Biochemist: The target is an ASCH domain-containing protein from Pectobacterium: MVDRSKTVTSLFPDVRSGKKQHTIRWGEGKIIPGPMRYVNADDDFDTLVVQVTEVKTMNFFSVARYLCRLEEWPDEVLLSGMREHYPDSRLDSEVAVIHHLVPLT

The starting binder is a nanobody: QVQLQESGGGLVQAGGSLRLSCAASGRGSSKFILGWFRQAPGKEREFVAAVDPRGVSTYNADSVKGRFTISRDNAKNTVSLQMNSLKPEDTAVYYCAALRFLRNGDGYLEYWGQGTQVTVSS

Computed backbone of the complex, before any changes:
């Protein structure tokens, strides 16, 4: 099922410019390559479609190293921060890192 | 956005104590995880301690467990690090740091203070 891909983002300008070429989904249904729609958090009528090229599933504790970010913080601290939005998260919870092309063209 | 200002560093003899403080200011600063890191000359910066936004859950590096206590006062919007039984190996620049994840895979916000020097003489 490829069309279940509405993603509200506060970083919509970065998606449009190509600076944001991935997103992370936690504990949701399967995401597969194909079109994904971003919705601007500040304007529901401002949307764009990007082409998802790869979905990589990994455990939460691997995400920071995979993205080469926040490596100085212990995994338990990172998990505590993610639980603000995903309270059932564990270090071994699976997340999807969703890669996509820059929009258009 | 969030500004962090450390204080309380200085020179202390081994076995002594110091209390570091970090004032967090700016919009939404009470929603951040706050922590302390340190960097000794010629070494990589390392995690020391962190506390969640509510001040309930704390985290300590193994090297400082039993000696350092992190605490948070949301009324004053400050985080403190009580450092007891100091050793020369604790000599470093100590940095206050703030971290908050954004929802929907939008990433995170991370801020750092300028650092405060702690020197433990033998």
């Amino acid at each position: 099922m490829v069309d279940r891909s509405k993603t509200v983002t506060s970083l919509f300008p970065d998606v449009r410019s190509g600076k944001k070429q991935h997103t992370i989904r936690w504990g949701e249904g399967k995401i597969i390559p194909g079109p994904m729609r971003y919705v601007n958090a500040d304007d529901d009528f401002d949307t764009l479609v990007v082409q998802v090229t790869e979905v990589k599933t990994m455990n939460f504790f691997s995400v920071a190293r995979y993205l080469c970010r926040l490596e100085e913080w212990p995994d338990e601290v990172l998990l505590s921060g993610m639980r603000e939005h995903y309270p059932d998260s564990r270090l071994d919870s699976e997340v999807a890192v969703i890669h996509h092309l820059v929009p258009l063209t | 956005q969030v500004q962090l200002q450390e204080s309380g560093g200085g020179l202390v003899q081994a076995g002594g104590s110091l209390r570091l403080s970090c004032a967090a200011s700016g919009r939404g600063s009470s929603k951040f995880i706050l922590g302390w890191f340190r960097q000794a000359p010629g070494k990589e910066r390392e995690f020391v301690a962190a506390v969640d936004p509510r001040g309930v859950s704390t985290y300590n590096a193994d090297s400082v467990k039993g000696r350092f206590t992190i605490s948070r006062d949301n009324a004053k919007n400050t985080v403190s690090l009580q450092m007891n039984s100091l050793k020369p190996e604790d000599t470093a620049v100590y940095y206050c740091a703030a971290l908050r994840f954004l929802r929907n895979g939008d990433g995170y916000l991370e801020y750092w203070g300028q650092g405060t020097q702690v020197t433990v003489s033998s």

How does it sit on the target?

Structural biologist: The structures and binding changes here are all computed, not measured. Numbering runs sequentially along each chain, not by an antibody scheme. The binder's Ile33, Phe37, Phe47, Ala50 and Tyr59 cover the target's stretch from Glu72 to Ser80. In CDR3, Leu99 rests against target Leu70 and Trp73, Phe101 lies on target Leu70, Leu78, Gly81 and Met82, and Asp106 forms a salt bridge with target Lys20. Each candidate makes swaps in the running best binder, and they carry forward only if it comes out ahead.

Biochemist: What is the expected outcome of Leu102Phe with Gly105Leu, relative to the start?

Structural biologist: Binding is likely improved, so this becomes the running best. Gly105 offers a backbone hydrogen bond to target Lys20, whereas leucine reaches a hydrophobic patch of target Ile24, Phe60, Val63 and Met82. That burial plausibly outweighs binder Asp106's lost hydrogen bonds to target Thr9 and Ser10. Either residue at 102 only grazes target His85, though the swaps aren't tested separately.

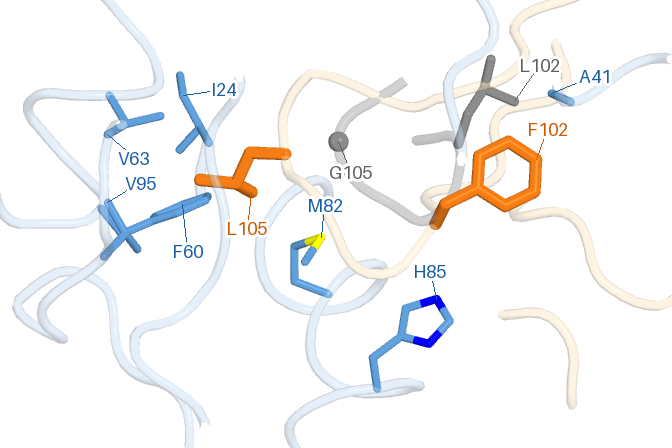
Gly105Leu and Leu102Phe near target Ile24, Phe60, Met82 and His85, with old side chains gray, new ones orange and target residues blue. The close-ups each come from a single predicted structure, whose polar contacts are dashed; a bond that most other predictions lack is treated as absent in the text.

Biochemist: Is Asn104Ile with Leu105Gly worse at binding than the running best?

Structural biologist: Yes, it is predicted to be worse. Position 105 returns to its backbone bond with target Lys20. Ile104, replacing a scarcely engaged asparagine, takes over the hydrophobic patch and adds target Tyr86. Since the patch stays covered, the contacts don't readily explain the loss.

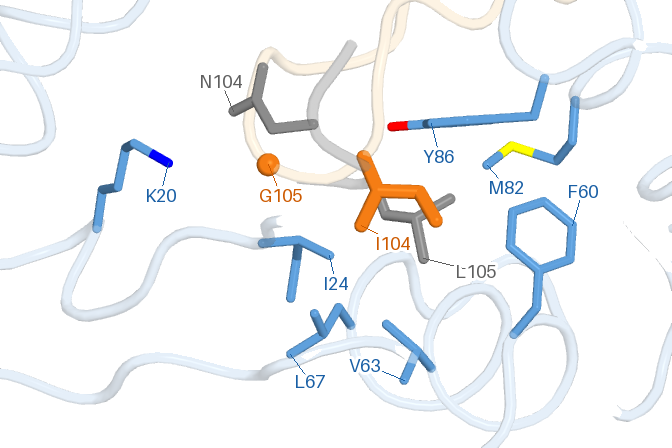
Asn104Ile and Leu105Gly with target Lys20, Ile24, Phe60 and Tyr86.

Biochemist: Tell me whether Phe101Trp with Glu110Met raises binding.

Structural biologist: It doesn't; it lowers predicted binding. Trp101 reaches target Ala64 and Cys68 but gives up phenylalanine's contact with Met82 and backbone bond to His85. Met110 replaces a hydrogen bond to target Trp73 with nonpolar contact against Leu70 and Trp73. Either the bulkier ring or the lost polar bond could be responsible.

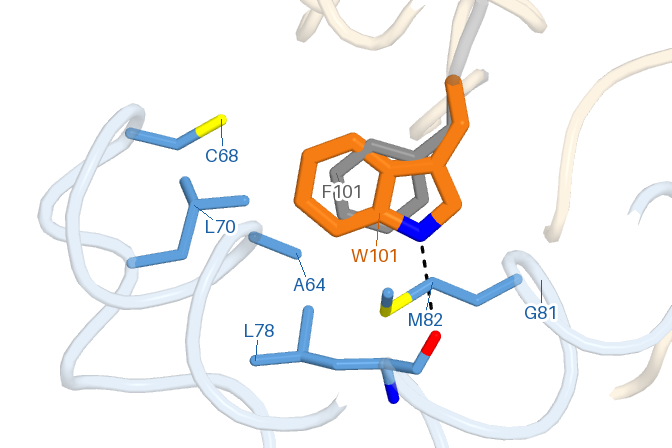
Phe101Trp among target Ala64, Cys68, Leu78 and Met82, with the old binder overlaid on the new pose.

Biochemist: What happens if we go with Phe102Pro and Arg103Glu?

Structural biologist: Modelled binding gets weaker. Arg103 lies against target His85 and Tyr86, with a backbone hydrogen bond to the latter, while glutamate hardly reaches them. Position 102 stays marginal, though proline may also constrain the loop.

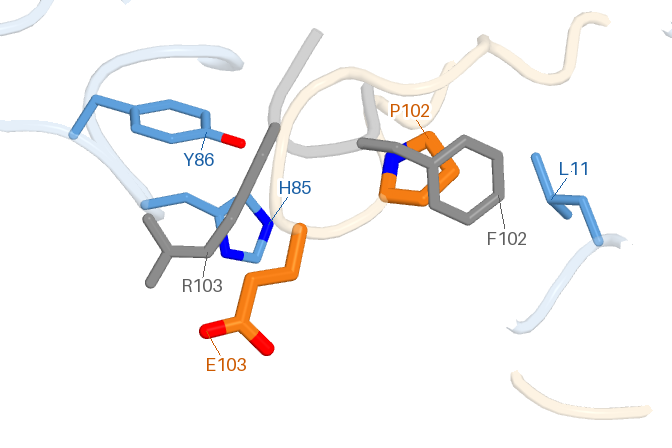
Arg103Glu and Phe102Pro near target Leu11, His85 and Tyr86, with the old binder overlaid on the new pose.

Biochemist: How should Asn104Gly with Asp106Thr compare with the running best?

Structural biologist: Binding is expected to be impaired. Thr106 hydrogen-bonds to target Thr23 and touches Ile24, but the salt bridge to target Lys20 goes. Position 104 makes little contact either way, so I suspect the missing charge, or extra flexibility from glycine.

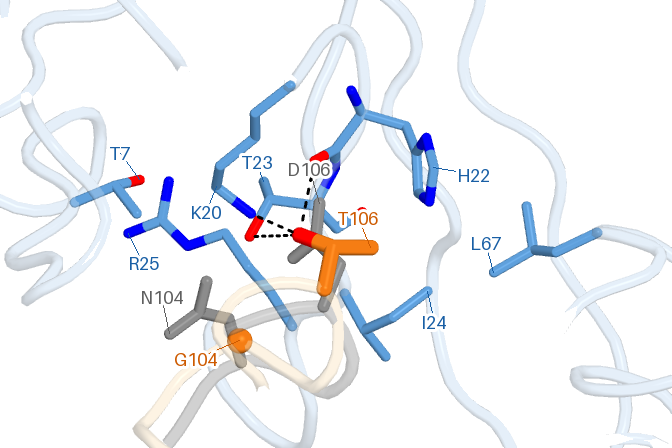
Asp106Thr and Asn104Gly beside target Lys20, Thr23 and Ile24.

Biochemist: Is the candidate with Ala98Ile and Phe101Ser a worse binder?

Structural biologist: Yes, far worse in the prediction. It has no reliable placement on the target, so I can't describe new contacts. Serine presumably cannot replace Phe101's ring against target Leu70, Leu78 and Met82. Ala98 only skims target Trp73, but a bulkier residue there might disturb the loop's base.

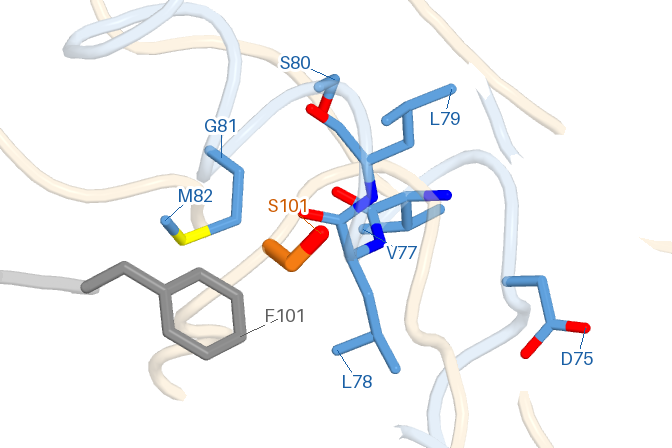
Phe101Ser near target Leu78, Gly81 and Met82, with the variant superimposed on the earlier design's pose.

Biochemist: Does Ile33Trp with Leu99Trp raise binding?

Structural biologist: No, computed binding falls. Trp33 keeps target Val77 and Gly81, adding Ser80 and a hydrogen bond to Glu84. Trp99 keeps target Trp73 but exchanges Leu70 for Val77, and binder Phe101 loses Leu70 too. The large rings may crowd their neighbours out of position.

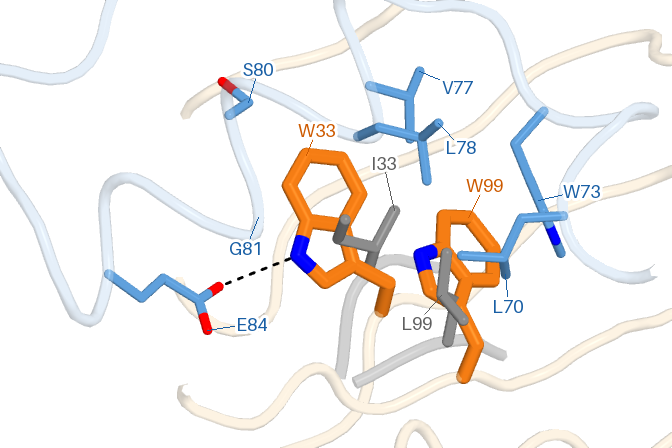
Ile33Trp and Leu99Trp with target Leu70, Trp73, Val77 and Glu84.

Biochemist: What happens with Phe102Leu and Asp106Ala?

Structural biologist: Predicted binding weakens. Alanine cannot pair with target Lys20 and only brushes Leu11 and His22, while position 102 loses its faint touch on target His85. The salt bridge looks like the larger loss.

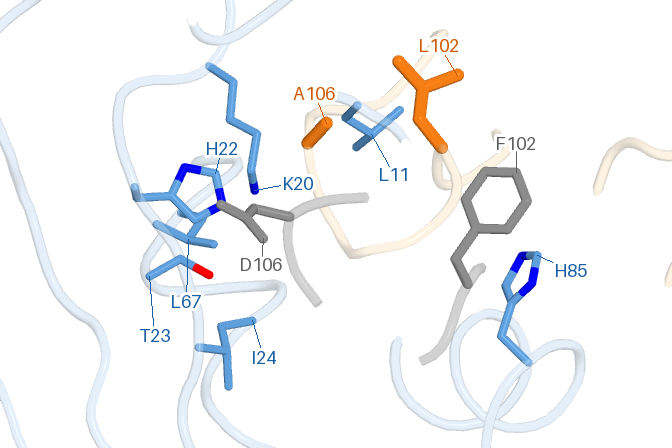
Asp106Ala and Phe102Leu near target Leu11, Lys20, His22 and His85.

Biochemist: Give me the expected outcome of Tyr59Asp with Asp106Leu.

Structural biologist: Binding is predicted to be greatly impaired, and the pose shifts. In CDR2, Tyr59 rests on target Glu76, Val77 and Ser80; aspartate instead puts a negative charge beside Glu76. Leu106 touches target Lys20 but cannot pair with its charge. Repulsion and a lost attraction probably compound each other.

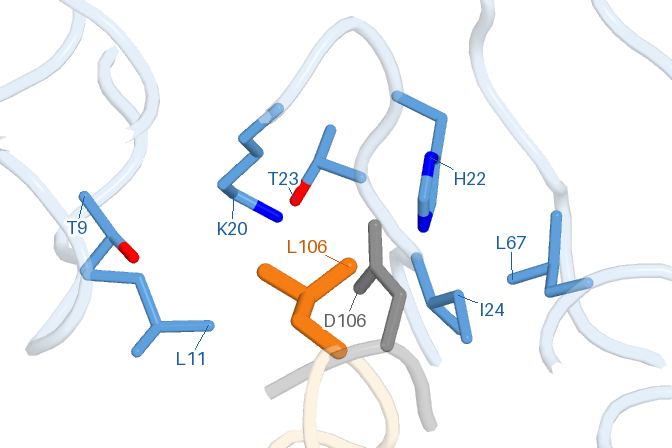
Asp106Leu beside target Lys20, His22 and Ile24.

Biochemist: Is Arg54Leu with Asp106Asn worse than the running best?

Structural biologist: Yes, it is computed to be worse. Neither residue at 54, in CDR2, holds a steady target contact. Asparagine, nearly aspartate's shape but neutral, trades the bridge to target Lys20 for a hydrogen bond to His22. That suggests the charge itself matters.

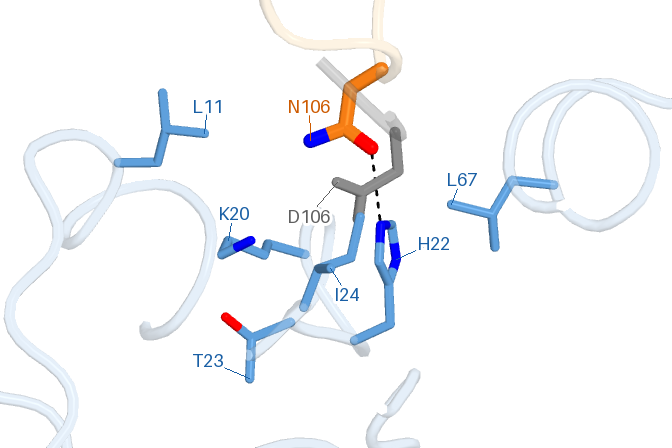
Asp106Asn with target Lys20, His22 and Thr23.

Biochemist: Say whether Ile33Pro with Arg103Tyr raises binding.

Structural biologist: It doesn't; expected binding drops. Pro33 still meets target Val77 and Gly81, but Tyr103 loses arginine's hold on target His85 and Tyr86. Contacts appear elsewhere, including binder Phe102 on target Leu11, yet apparently don't compensate, and binder Phe47, Tyr59 and Phe101 each lose some packing.

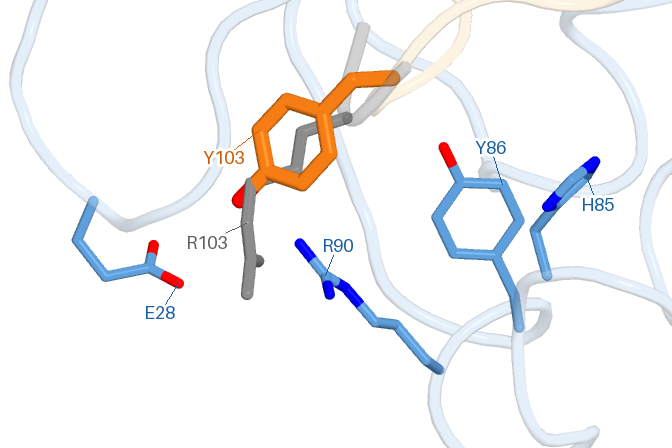
Arg103Tyr near target Glu28, His85, Tyr86 and Arg90.

Biochemist: What if we go with Arg54Ala and Asp106Pro?

Structural biologist: Binding gets weaker in the model. Position 54 remains disengaged. Pro106 settles against target His22 and Leu67 without the Lys20 bridge, and binder Leu105 loses target Val63. Packing seems a poor substitute for that charge.

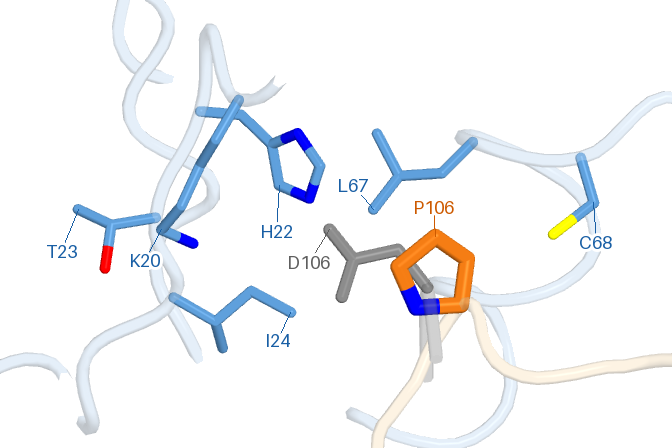
Asp106Pro among target Lys20, His22 and Leu67.

Biochemist: What do you expect from Tyr59His with Asp106Gly?

Structural biologist: Predicted binding is impaired. His59 keeps target Glu76 and Val77 but loses Ser80, and Gly106 gives up the bridge to target Lys20. Binder Leu105 gains a backbone bond to target Tyr86 while leaving Val63. Both swaps remove contacts, so either could contribute.

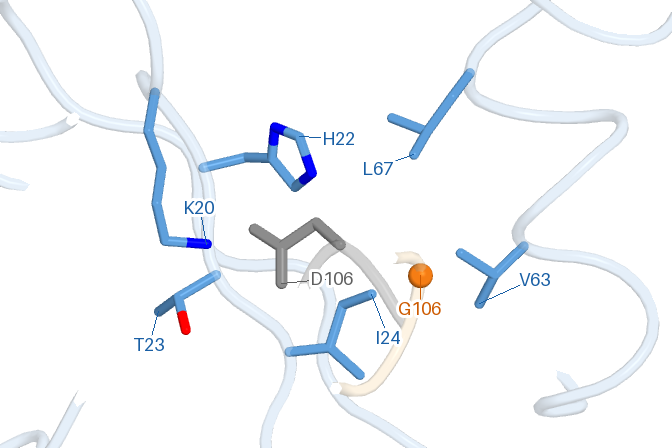
Asp106Gly near target Lys20, Ile24 and Val63.

Biochemist: Is Leu99Phe with Asn104Asp worse at binding?

Structural biologist: No, it is predicted to be far better, and becomes the running best. Phe99 keeps target Leu70 and Trp73 and extends to Val77, Leu78 and Gly81. Where Asn104 hardly engages, aspartate forms a salt bridge with target Lys20, hydrogen-bonds to Thr9 and Thr23, and pairs backbone to backbone with Val8. Binder Leu105 leaves target Phe60 and Val63 and meets Arg25. Fuller packing and a new polar anchor may both help, but I can't divide the credit.

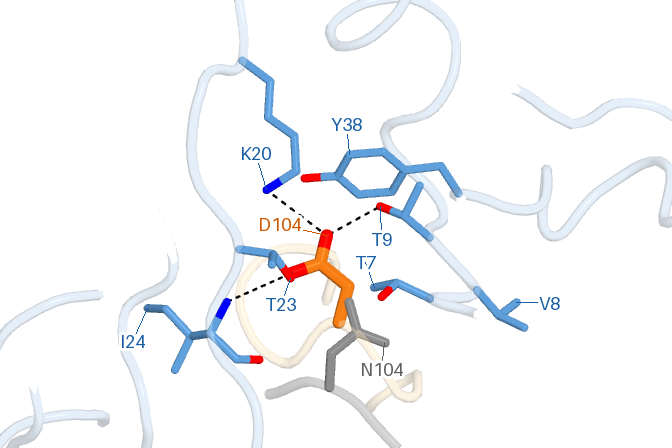
Asn104Asp with target Val8, Thr9, Lys20 and Thr23.

Biochemist: Does Arg103Leu with Asp106Met raise binding?

Structural biologist: No, it lowers predicted binding sharply. Although near the like charge of target Arg25, Arg103 now bridges to target Glu28 and hydrogen-bonds with His85 and Tyr86; leucine keeps only packing against Tyr86. Met106 touches target His22 but loses the hydrogen bond there and the Lys20 bridge. Stripping out these polar interactions probably explains the drop.

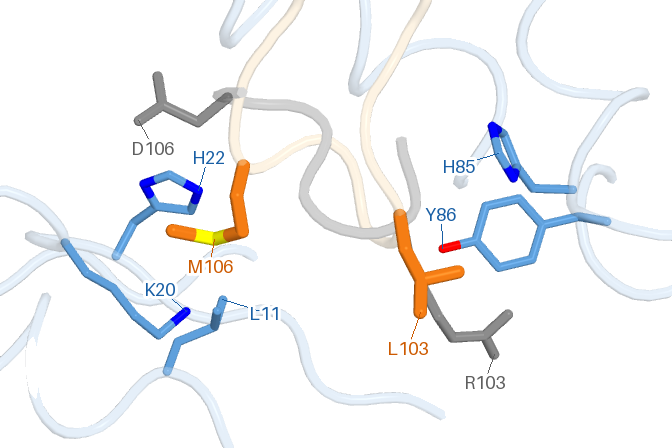
Arg103Leu and Asp106Met near target Lys20, His22 and Tyr86, with the old binder overlaid on the new pose.

Biochemist: What happens to binding with Arg100Met and Phe102Leu?

Structural biologist: It is predicted to get much weaker. Met100 loses arginine's salt bridge to target Glu84, which binder Arg54 picks up. Phe102 now sits against target Val8, Ser10 and Ala41, whereas leucine meets Leu11 instead. Binder Asp104 also loses its bonds to target Val8 and Thr9, so the original pair may help position the loop.

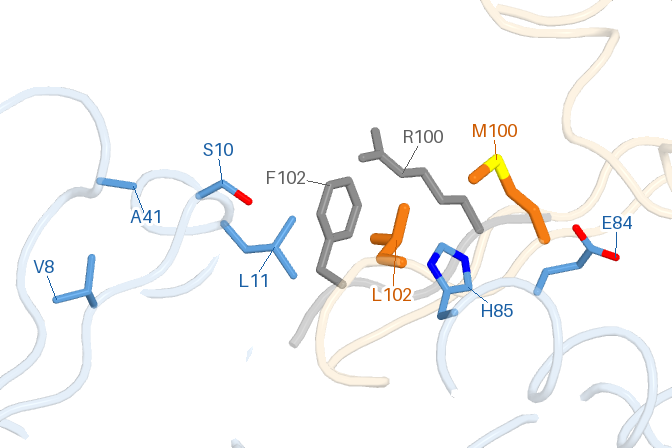
Phe102Leu and Arg100Met with target Val8, Ser10, Leu11, Ala41 and Glu84.

Biochemist: Which design is best overall?

Structural biologist: The one carrying Leu99Phe, Leu102Phe, Asn104Asp and Gly105Leu. It has a confidently modelled interface and is predicted to bind far better than the start. Its sequence is: QVQLQESGGGLVQAGGSLRLSCAASGRGSSKFILGWFRQAPGKEREFVAAVDPRGVSTYNADSVKGRFTISRDNAKNTVSLQMNSLKPEDTAVYYCAAFRFFRDLDGYLEYWGQGTQVTVSS

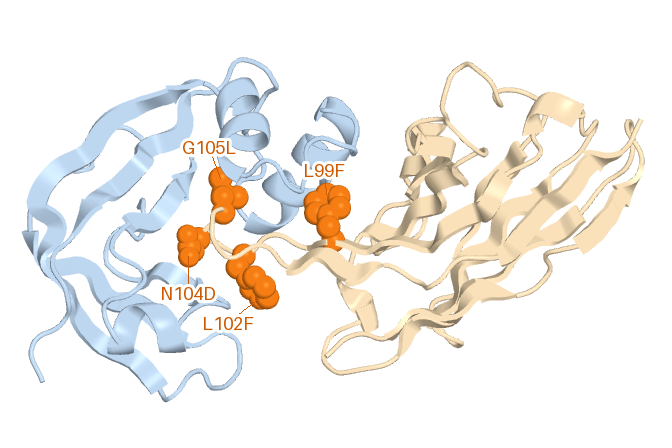
The whole final complex, with the target pale blue, the binder pale orange and side chains that differ from the start as orange spheres.

Biochemist: So what does this target want from a binder?

Structural biologist: The predictions favor a CDR3 that combines hydrophobic packing with matched charges, though paired swaps leave individual contributions uncertain. Phenylalanines at 99 and 101 cover the target's surface around Leu70 and Leu78, supported by binder Ile33 and Tyr59 on target Val77. Leucine at 105 suits target Ile24 and Met82, and phenylalanine at 102 suits target Val8 and Ala41. Around them, aspartates at 104 and 106 pair with target Lys20, while arginines at 100 and 103 meet target Glu84 and Glu28, respectively.

The predictions argue against removing the charges at 100, 103 or 106, putting a small polar residue at 101, enlarging 33, 99 or 101 to tryptophan, moving the hydrophobic side chain from 105 to 104, or placing an acid at 59 beside target Glu76.